Interviewer: The target is a rhodanese-like domain-containing protein from a Latescibacteria bacterium.

Target sequence: MSNFLKMGILVAFSSLLSIGSLSFQNTDHLFHSKDIQPISLQAARWFFDQQGVVFLDARSHREYAIGHIPRAINLSISNFEKQKTVLLNIPLSATIIVYCSGATCQSSLKIAEWTKDYLGDHRNVYVFLEGFPAWEKAKFPIEKSNQ

Starting minibinder: MEKIKELAKKIKEEIKKINPNYKVNIEILLEILSEINGESEAKPIDSGVFVKPYEEDGIKYYNIAILALFEDEDGNKYIDVYQKSYKVEDLDEQ

Predicted structure:
């Protein structure tokens, strides 16, 4: 493993985490719509790097444990009513992005609708329809639950 | 054209929040935005503009990101992003 690769990773990480620049990109003023809009893979990747963005994983707990978008909250259809109060910890200005197992997974739209119903129509809630398979295929960052 | 000029105005406003004394060369901005707009097959309906300063190897940059709500030929709406980084000195052609 080359020292150049290690140094490149550390520099990129430091640049992305610059304290002065990381304090402020508020997205709560984007797109005023009652409809839940889908976002592209590249938009999901861009949101991932921003402050005040929360991903919701609508997949099963098992799928989530095996691998998920870093810092995503698992909130499936089967556990929504029991677990939905976790959403109250999401800051009012945060953008919420819901994803599941790909374009044919209806759970992401359902969870996004229920989240908006629970938190209020004014909340920024989007769906990442291509879901975890597209994220994984793009080799974007992945987190696993501790076993 | 009118949407390109509106985007350029939004970018100037965002840069002004970061650096109030900085004068942006509007002709460079319009050229940049024409390149970005020409790469999209969908027609943008609305947009948000974000500017993030950063420094790499002693060189200062602005990352300019444009999030837009697009509508394709079938009427499907989606949000996409265009982003690119520019050297601060290249945008300040005083």
């Amino acid at each position: 493993m080359s020292n150049f690769l290690k140094m490149g990773i550390l520099v990129a990480f430091s640049s992305l985490l610059s304290i002065g620049s990381l304090s402020f990109q508020n997205t709560d003023h984007l797109f005023h719509s009652k409809d839940i809009q889908p976002i592209s893979l590249q938009a999901a990747r861009w949101f991932f790097d921003q402050q005040g963005v929360v991903f919701l994983d609508a997949r099963s707990h098992r799928e989530y444990a095996i691998g998920h978008i870093p810092r995503a909250i698992n909130l499936s259809i089967s556990n929504f009513e029991k677990q939905k109060t976790v959403l109250l910890n999401i800051p009012l200005s945060a953008t919420i992005i819901v994803y599941c197992s790909g374009a044919t997974c209806q759970s992401s739209l359902k969870i996004a609708e229920w989240t908006k119903d629970y938190l209020g129509d004014h909340r920024n809630v989007y769906v990442f329809l291509e879901g975890f398979p597209a994220w994984e295929k793009a080799k974007f960052p992945i987190e696993k639950s501790n076993q | 054209m009118e949407k390109i000029k509106e985007l350029a105005k939004k970018i100037k406003e965002e840069i002004k929040k970061i650096n109030p004394n900085y004068k942006v060369n509007i002709e460079i901005l319009l050229e940049i935005l024409s390149e970005i707009n020409g790469e999209s097959e969908a027609k943008p309906i609305d947009s948000g503009v974000f500017v993030k300063p950063y420094e790499e190897d002693g060189i200062k940059y602005y990352n300019i990101a444009i999030l837009a709500l697009f509508e394709d030929e079938d009427g499907n709406k989606y949000i996409d992003v265009y982003q690119k980084s520019y050297k601060v000195e290249d945008l300040d052609e005083q």

Designer: Every structure and binding outcome here is predicted, not measured.

Interviewer: How does p.Ala68Lys + p.Tyr78Pro change binding?

Designer: It erodes predicted binding severely, leaving no reliable pose. The old residues only graze the target's Phe31 and Pro38. Proline may distort the strand beside binder Ile79, which makes backbone hydrogen bonds to the target, but either mutation could be responsible.

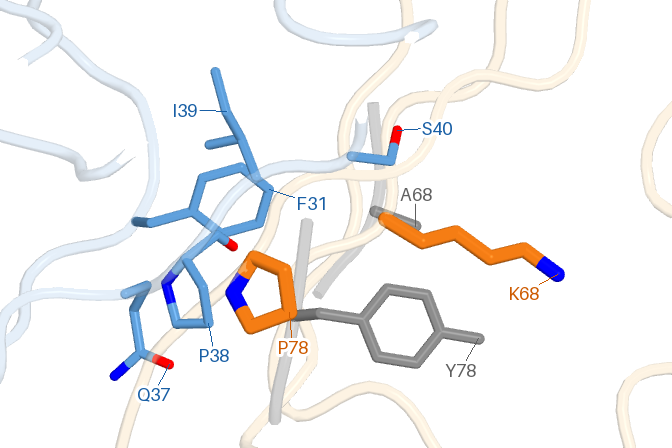
Mutations p.Ala68Lys + p.Tyr78Pro on the earlier pose near Phe31 and Pro38, with old side chains gray, new ones orange and target residues blue. Only one of the repeated predictions is pictured each time, with dashes for its possible hydrogen bonds; the text follows the consensus of the predictions, so the two can differ.

Interviewer: Does p.Tyr78Trp improve or worsen binding?

Designer: It improves predicted binding and becomes the working design. Like tyrosine, tryptophan only brushes the target's Pro38, but the pose shifts and binder Leu67 gains contact with target Leu30. The benefit may therefore be indirect.

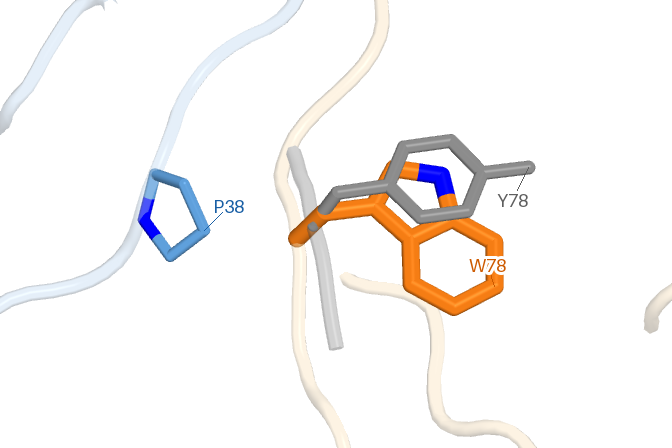
Mutation p.Tyr78Trp beside target Pro38.

Interviewer: Does p.Ile79Tyr strengthen the binder's hold?

Designer: No, predicted binding gets far weaker, with no dependable pose. Ile79, on the third strand, nestles against the target's Phe31, Gln37, Ile39 and Tyr126, while its backbone hydrogen-bonds to those of Pro38 and Ser40. A long, flat ring probably cannot fit there without disturbing that pairing.

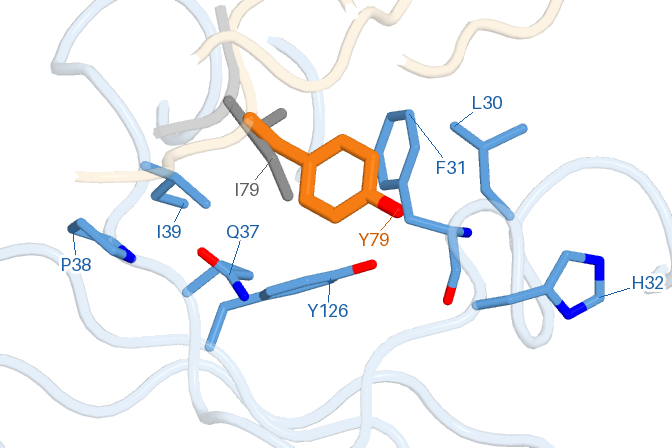
Mutation p.Ile79Tyr on the earlier pose, among target Phe31, Gln37, Ile39 and Tyr126.

Interviewer: Is the binder worse after p.Lys52Tyr + p.Leu67Phe + p.Ile79Ala?

Designer: Yes, far worse in prediction, and no convincing pose emerges. Lys52 hardly reaches the target's Asp49, but Leu67 lies against its Leu30, Phe31, Trp46 and Phe47. Phenylalanine might crowd that greasy patch, and alanine might leave Ile79's space empty. Their effects can't be separated.

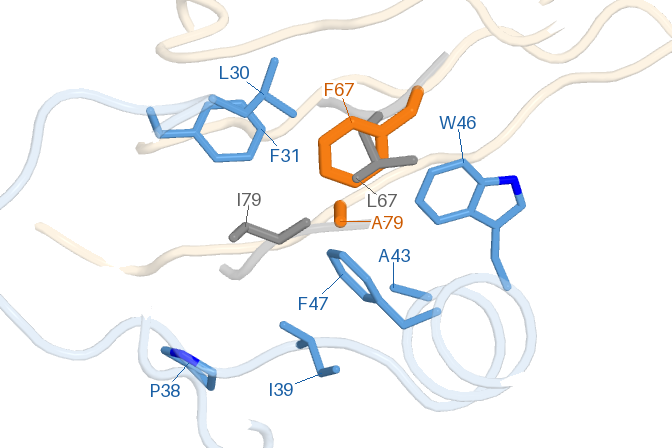
Mutations p.Leu67Phe + p.Ile79Ala on the earlier pose, near target Phe31, Ile39 and Trp46.

Interviewer: Should I prioritize p.Phe50Leu + p.Leu67Ile + p.Leu69Met?

Designer: No, predicted binding falls sharply. In a shifted pose, position 50 keeps the target's Trp46 but loses Asn26, Thr27 and Leu30. Position 67 loses Leu30 and Phe47, and position 69 loses Phe31, as does binder Asp46. All three stay hydrophobic, so shape seems to matter too.

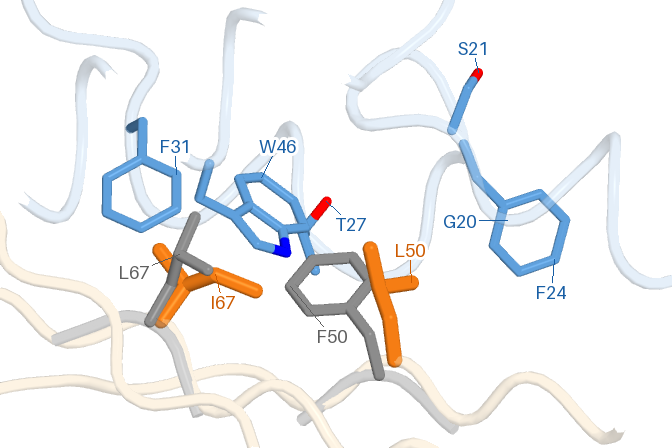
Mutations p.Phe50Leu + p.Leu67Ile near target Thr27, Phe31 and Trp46, with the old binder laid onto the new pose.

Interviewer: Is p.Gly48Lys + p.Val81Ala an upgrade?

Designer: Yes, a predicted upgrade, and both carry forward. Gly48, on the first strand, scarcely meets the target's Leu30, whereas lysine rests on Leu30 and Phe31, plausibly using its hydrocarbon stem. Valine touches the target helix at Gln42, Ala43 and Trp46; alanine keeps only Ala43. The smaller residue may let the binder resettle, but the credit belongs to the pair.

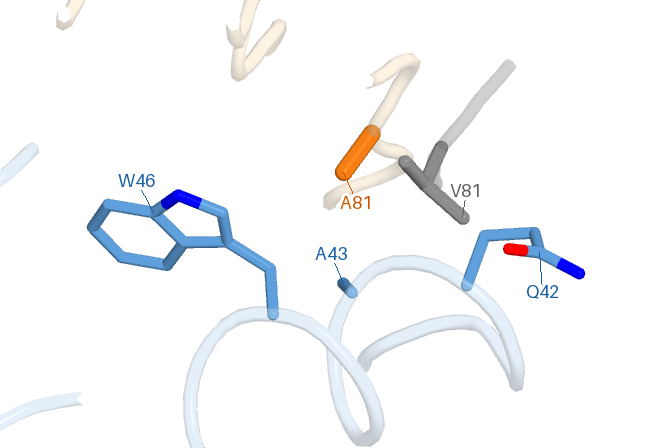
Mutation p.Val81Ala facing target Gln42, Ala43 and Trp46.

Interviewer: What does p.Asp80Ala do to binding?

Designer: It erodes predicted binding. Asp80 sits against the target's Ser40 and hydrogen-bonds to it. Alanine's methyl group cannot make that bond and only skims Ser40 and Ala43, which likely explains the loss.

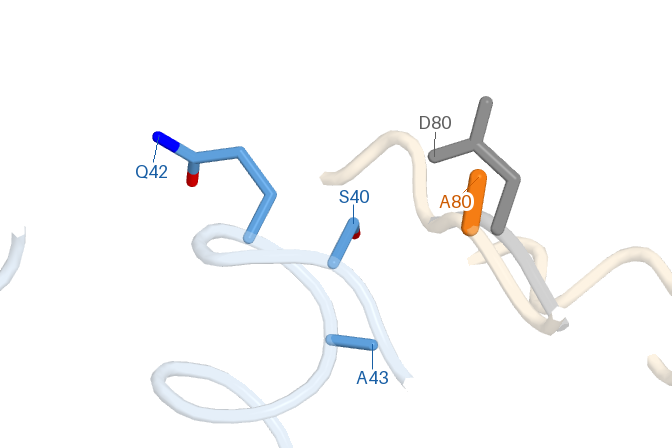
Mutation p.Asp80Ala near target Ser40 and Ala43.

Interviewer: Can you tell me whether p.Asp46Phe + p.Ser47Ala + p.Lys60Ser helps or hurts?

Designer: It hurts predicted binding, and the binder docks differently. Position 46 trades the target's Phe31 for His29, position 47 loses its faint touch on Phe31, and position 60 has no lasting contact either way. Leaving Phe31 may be the cost, though no mutation is isolated.

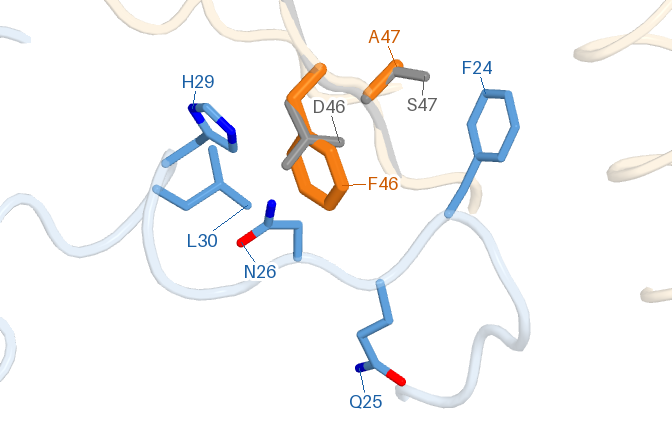
Mutations p.Asp46Phe + p.Ser47Ala near target His29 and Leu30, with the old binder laid onto the new pose.

Interviewer: Does p.Leu69Met tighten the grip?

Designer: No, predicted binding stays roughly where it was, so leucine remains. Flexible methionine keeps the target's Phe31 and adds Gln37, without evident benefit. This hints that the earlier triple containing it suffered mainly at positions 50 or 67, although the background has since changed.

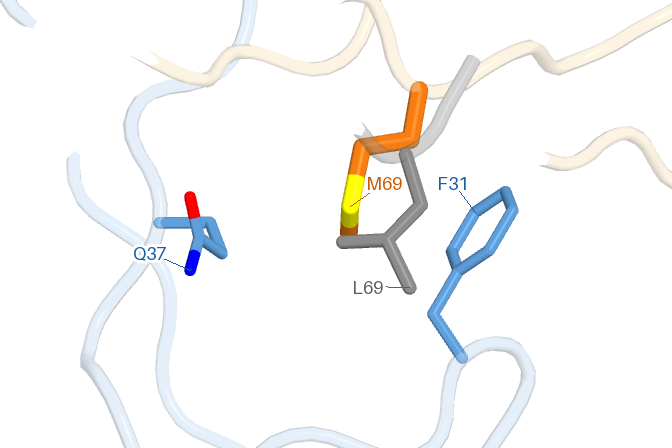
Mutation p.Leu69Met beside target Phe31 and Gln37.

Interviewer: Is the binder any worse with p.Ile32Leu + p.Phe70Met + p.Lys84Arg?

Designer: No, it is predicted to bind better, and all three join the working design. These sites, on the second helix and the second and third strands, make no steady target contact before or after, and binder Leu67 even loses target Phe47. The contacts don't explain the gain.

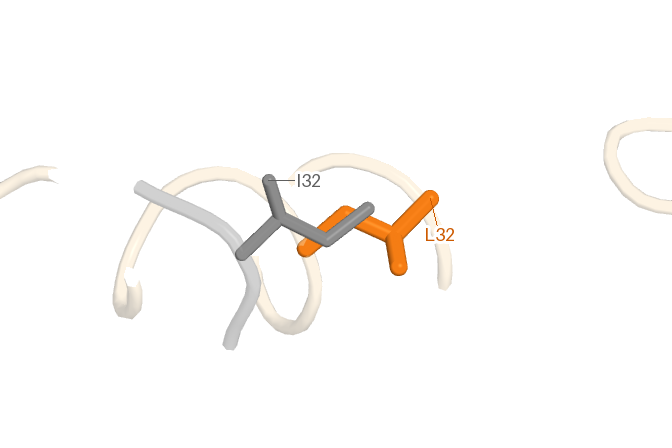
Mutation p.Ile32Leu, with no target residue close enough to draw.

Interviewer: Does p.Tyr54Phe deserve priority?

Designer: Not particularly; predicted binding is essentially unchanged, so tyrosine stays. It has no stable target contact, and phenylalanine, lacking the hydroxyl, just grazes the target's Leu16 in a shifted pose. This first-strand site looks peripheral.

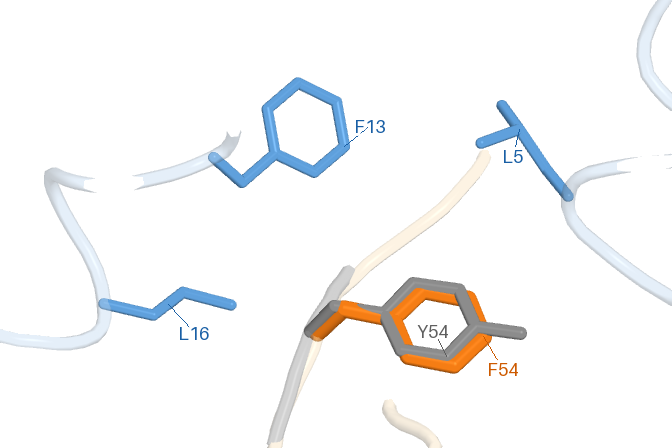
Mutation p.Tyr54Phe near target Leu16, with the old binder laid onto the new pose.

Interviewer: Is p.Lys52Arg + p.Leu69Ile a step up?

Designer: No, it's a predicted sideways move and isn't kept. Arginine preserves the positive charge and the glancing contact with the target's Asp49, also brushing Gln50. Isoleucine covers target Phe31 as leucine does, so the chemistry changes little.

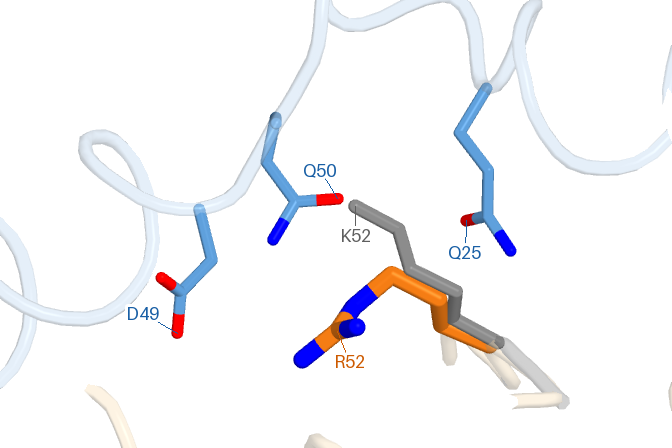
Mutation p.Lys52Arg near target Asp49 and Gln50, with the old binder laid onto the new pose.

Interviewer: Briefly, how does p.Asn37Asp affect binding?

Designer: It leaves predicted binding about as is, and asparagine stays. The pose shifts, but neither residue on this second helix holds a target contact, so the added charge presumably has no partner.

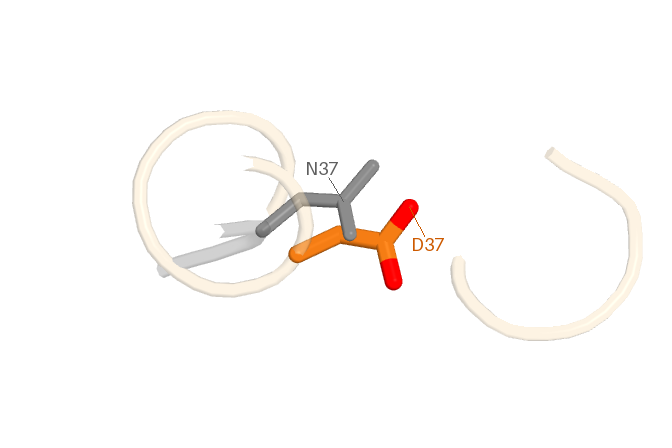
Mutation p.Asn37Asp, with the old binder laid onto the new pose and no target residue close enough to draw.

Interviewer: Which way does binding move with p.Lys48Gly + p.Lys60Ser + p.Trp78Tyr?

Designer: It is predicted to weaken. Glycine gives up lysine's packing on the target's Leu30 and Phe31, and binder Asp46 loses Phe31 as the pose moves. Either ring at 78 now rests on target Pro38, while position 60 stays out of contact. Losing Lys48 is a plausible cause, but tryptophan alone helped earlier, so its removal may count too.

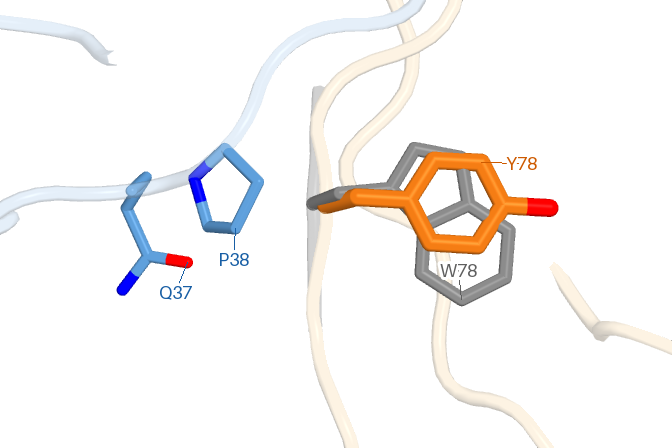
Mutation p.Trp78Tyr beside target Gln37 and Pro38, with the old binder laid onto the new pose.

Interviewer: Does p.Lys87Glu strengthen binding?

Designer: No, predicted binding hardly moves, and lysine is retained. Neither side chain at this third-strand site engages the target, probably why reversing the charge matters so little.

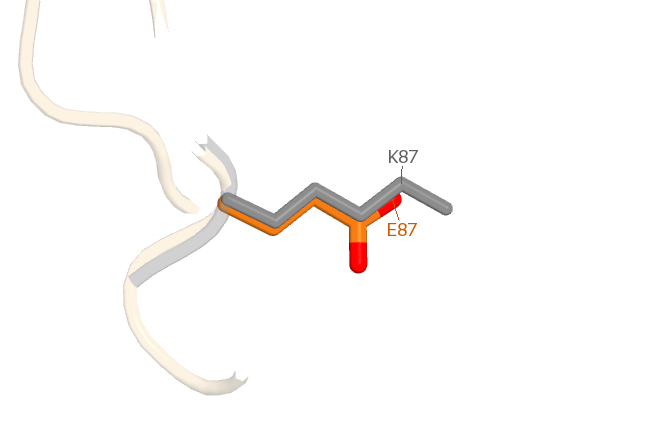
Mutation p.Lys87Glu, with the old binder laid onto the new pose and no target residue close enough to draw.

Interviewer: Does p.Lys3Ile leave a worse binder than the working design?

Designer: No, it is predicted to bind better and is kept. A hydrophobic residue replaces a charged one in the first helix, but neither has a steady target contact, so the interface offers no explanation.

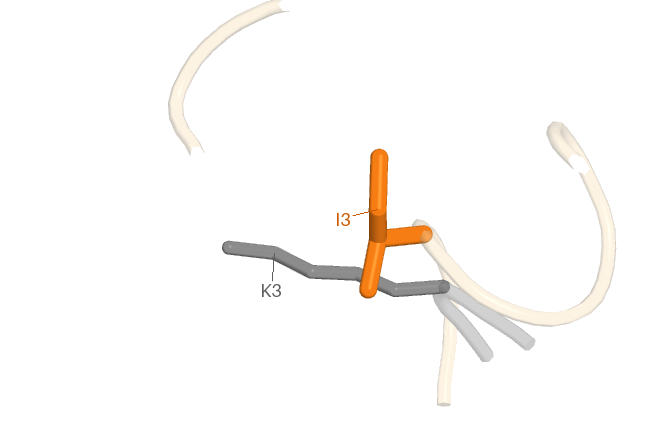
Mutation p.Lys3Ile, with the old binder laid onto the new pose and no target residue close enough to draw.

Interviewer: Which design is best overall?

Designer: That one, with a confidently modelled interface and far better predicted binding than the start. It carries p.Lys3Ile + p.Ile32Leu + p.Gly48Lys + p.Phe70Met + p.Tyr78Trp + p.Val81Ala + p.Lys84Arg.

Final sequence: MEIIKELAKKIKEEIKKINPNYKVNIEILLELLSEINGESEAKPIDSKVFVKPYEEDGIKYYNIAILALMEDEDGNKWIDAYQRSYKVEDLDEQ

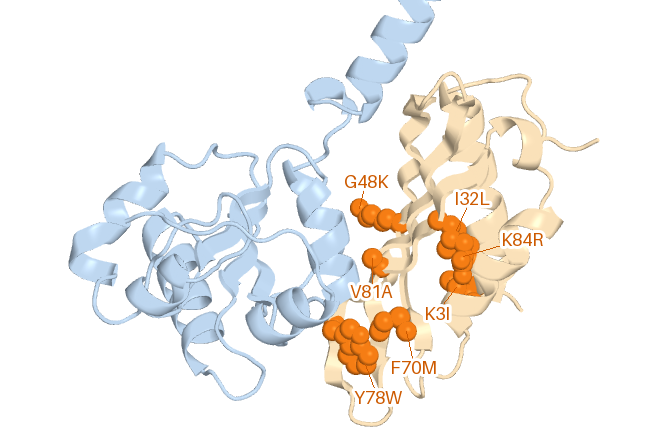
The final complex, with the target pale blue, the binder pale orange and side chains differing from the start as orange spheres.

Interviewer: What does this target want from a binder?

Designer: The predictions favor a strand pairing with the target's backbone at Pro38 and Ser40. On it, they favor branched, hydrophobic Ile79 against target Phe31, Ile39 and Tyr126, flanked by Trp78 over Pro38 and Asp80 as a hydrogen-bond partner for Ser40. Small Ala81 is accommodated against target Ala43.

On the neighboring strands, they favor binder Phe50 and Leu67 covering the target's Leu30 and Trp46, with Ala65 also on Trp46. Binder Asp46, Lys48 and a medium-sized hydrophobic residue at 69 meet target Phe31, and Lys48 also hydrogen-bonds to Leu30's backbone in the final model.

They disfavor tyrosine at 79 and alanine at 80. Proline at 78, alanine at 79 and replacements at 46, 50 or 67 also look risky, though those appear only in combinations.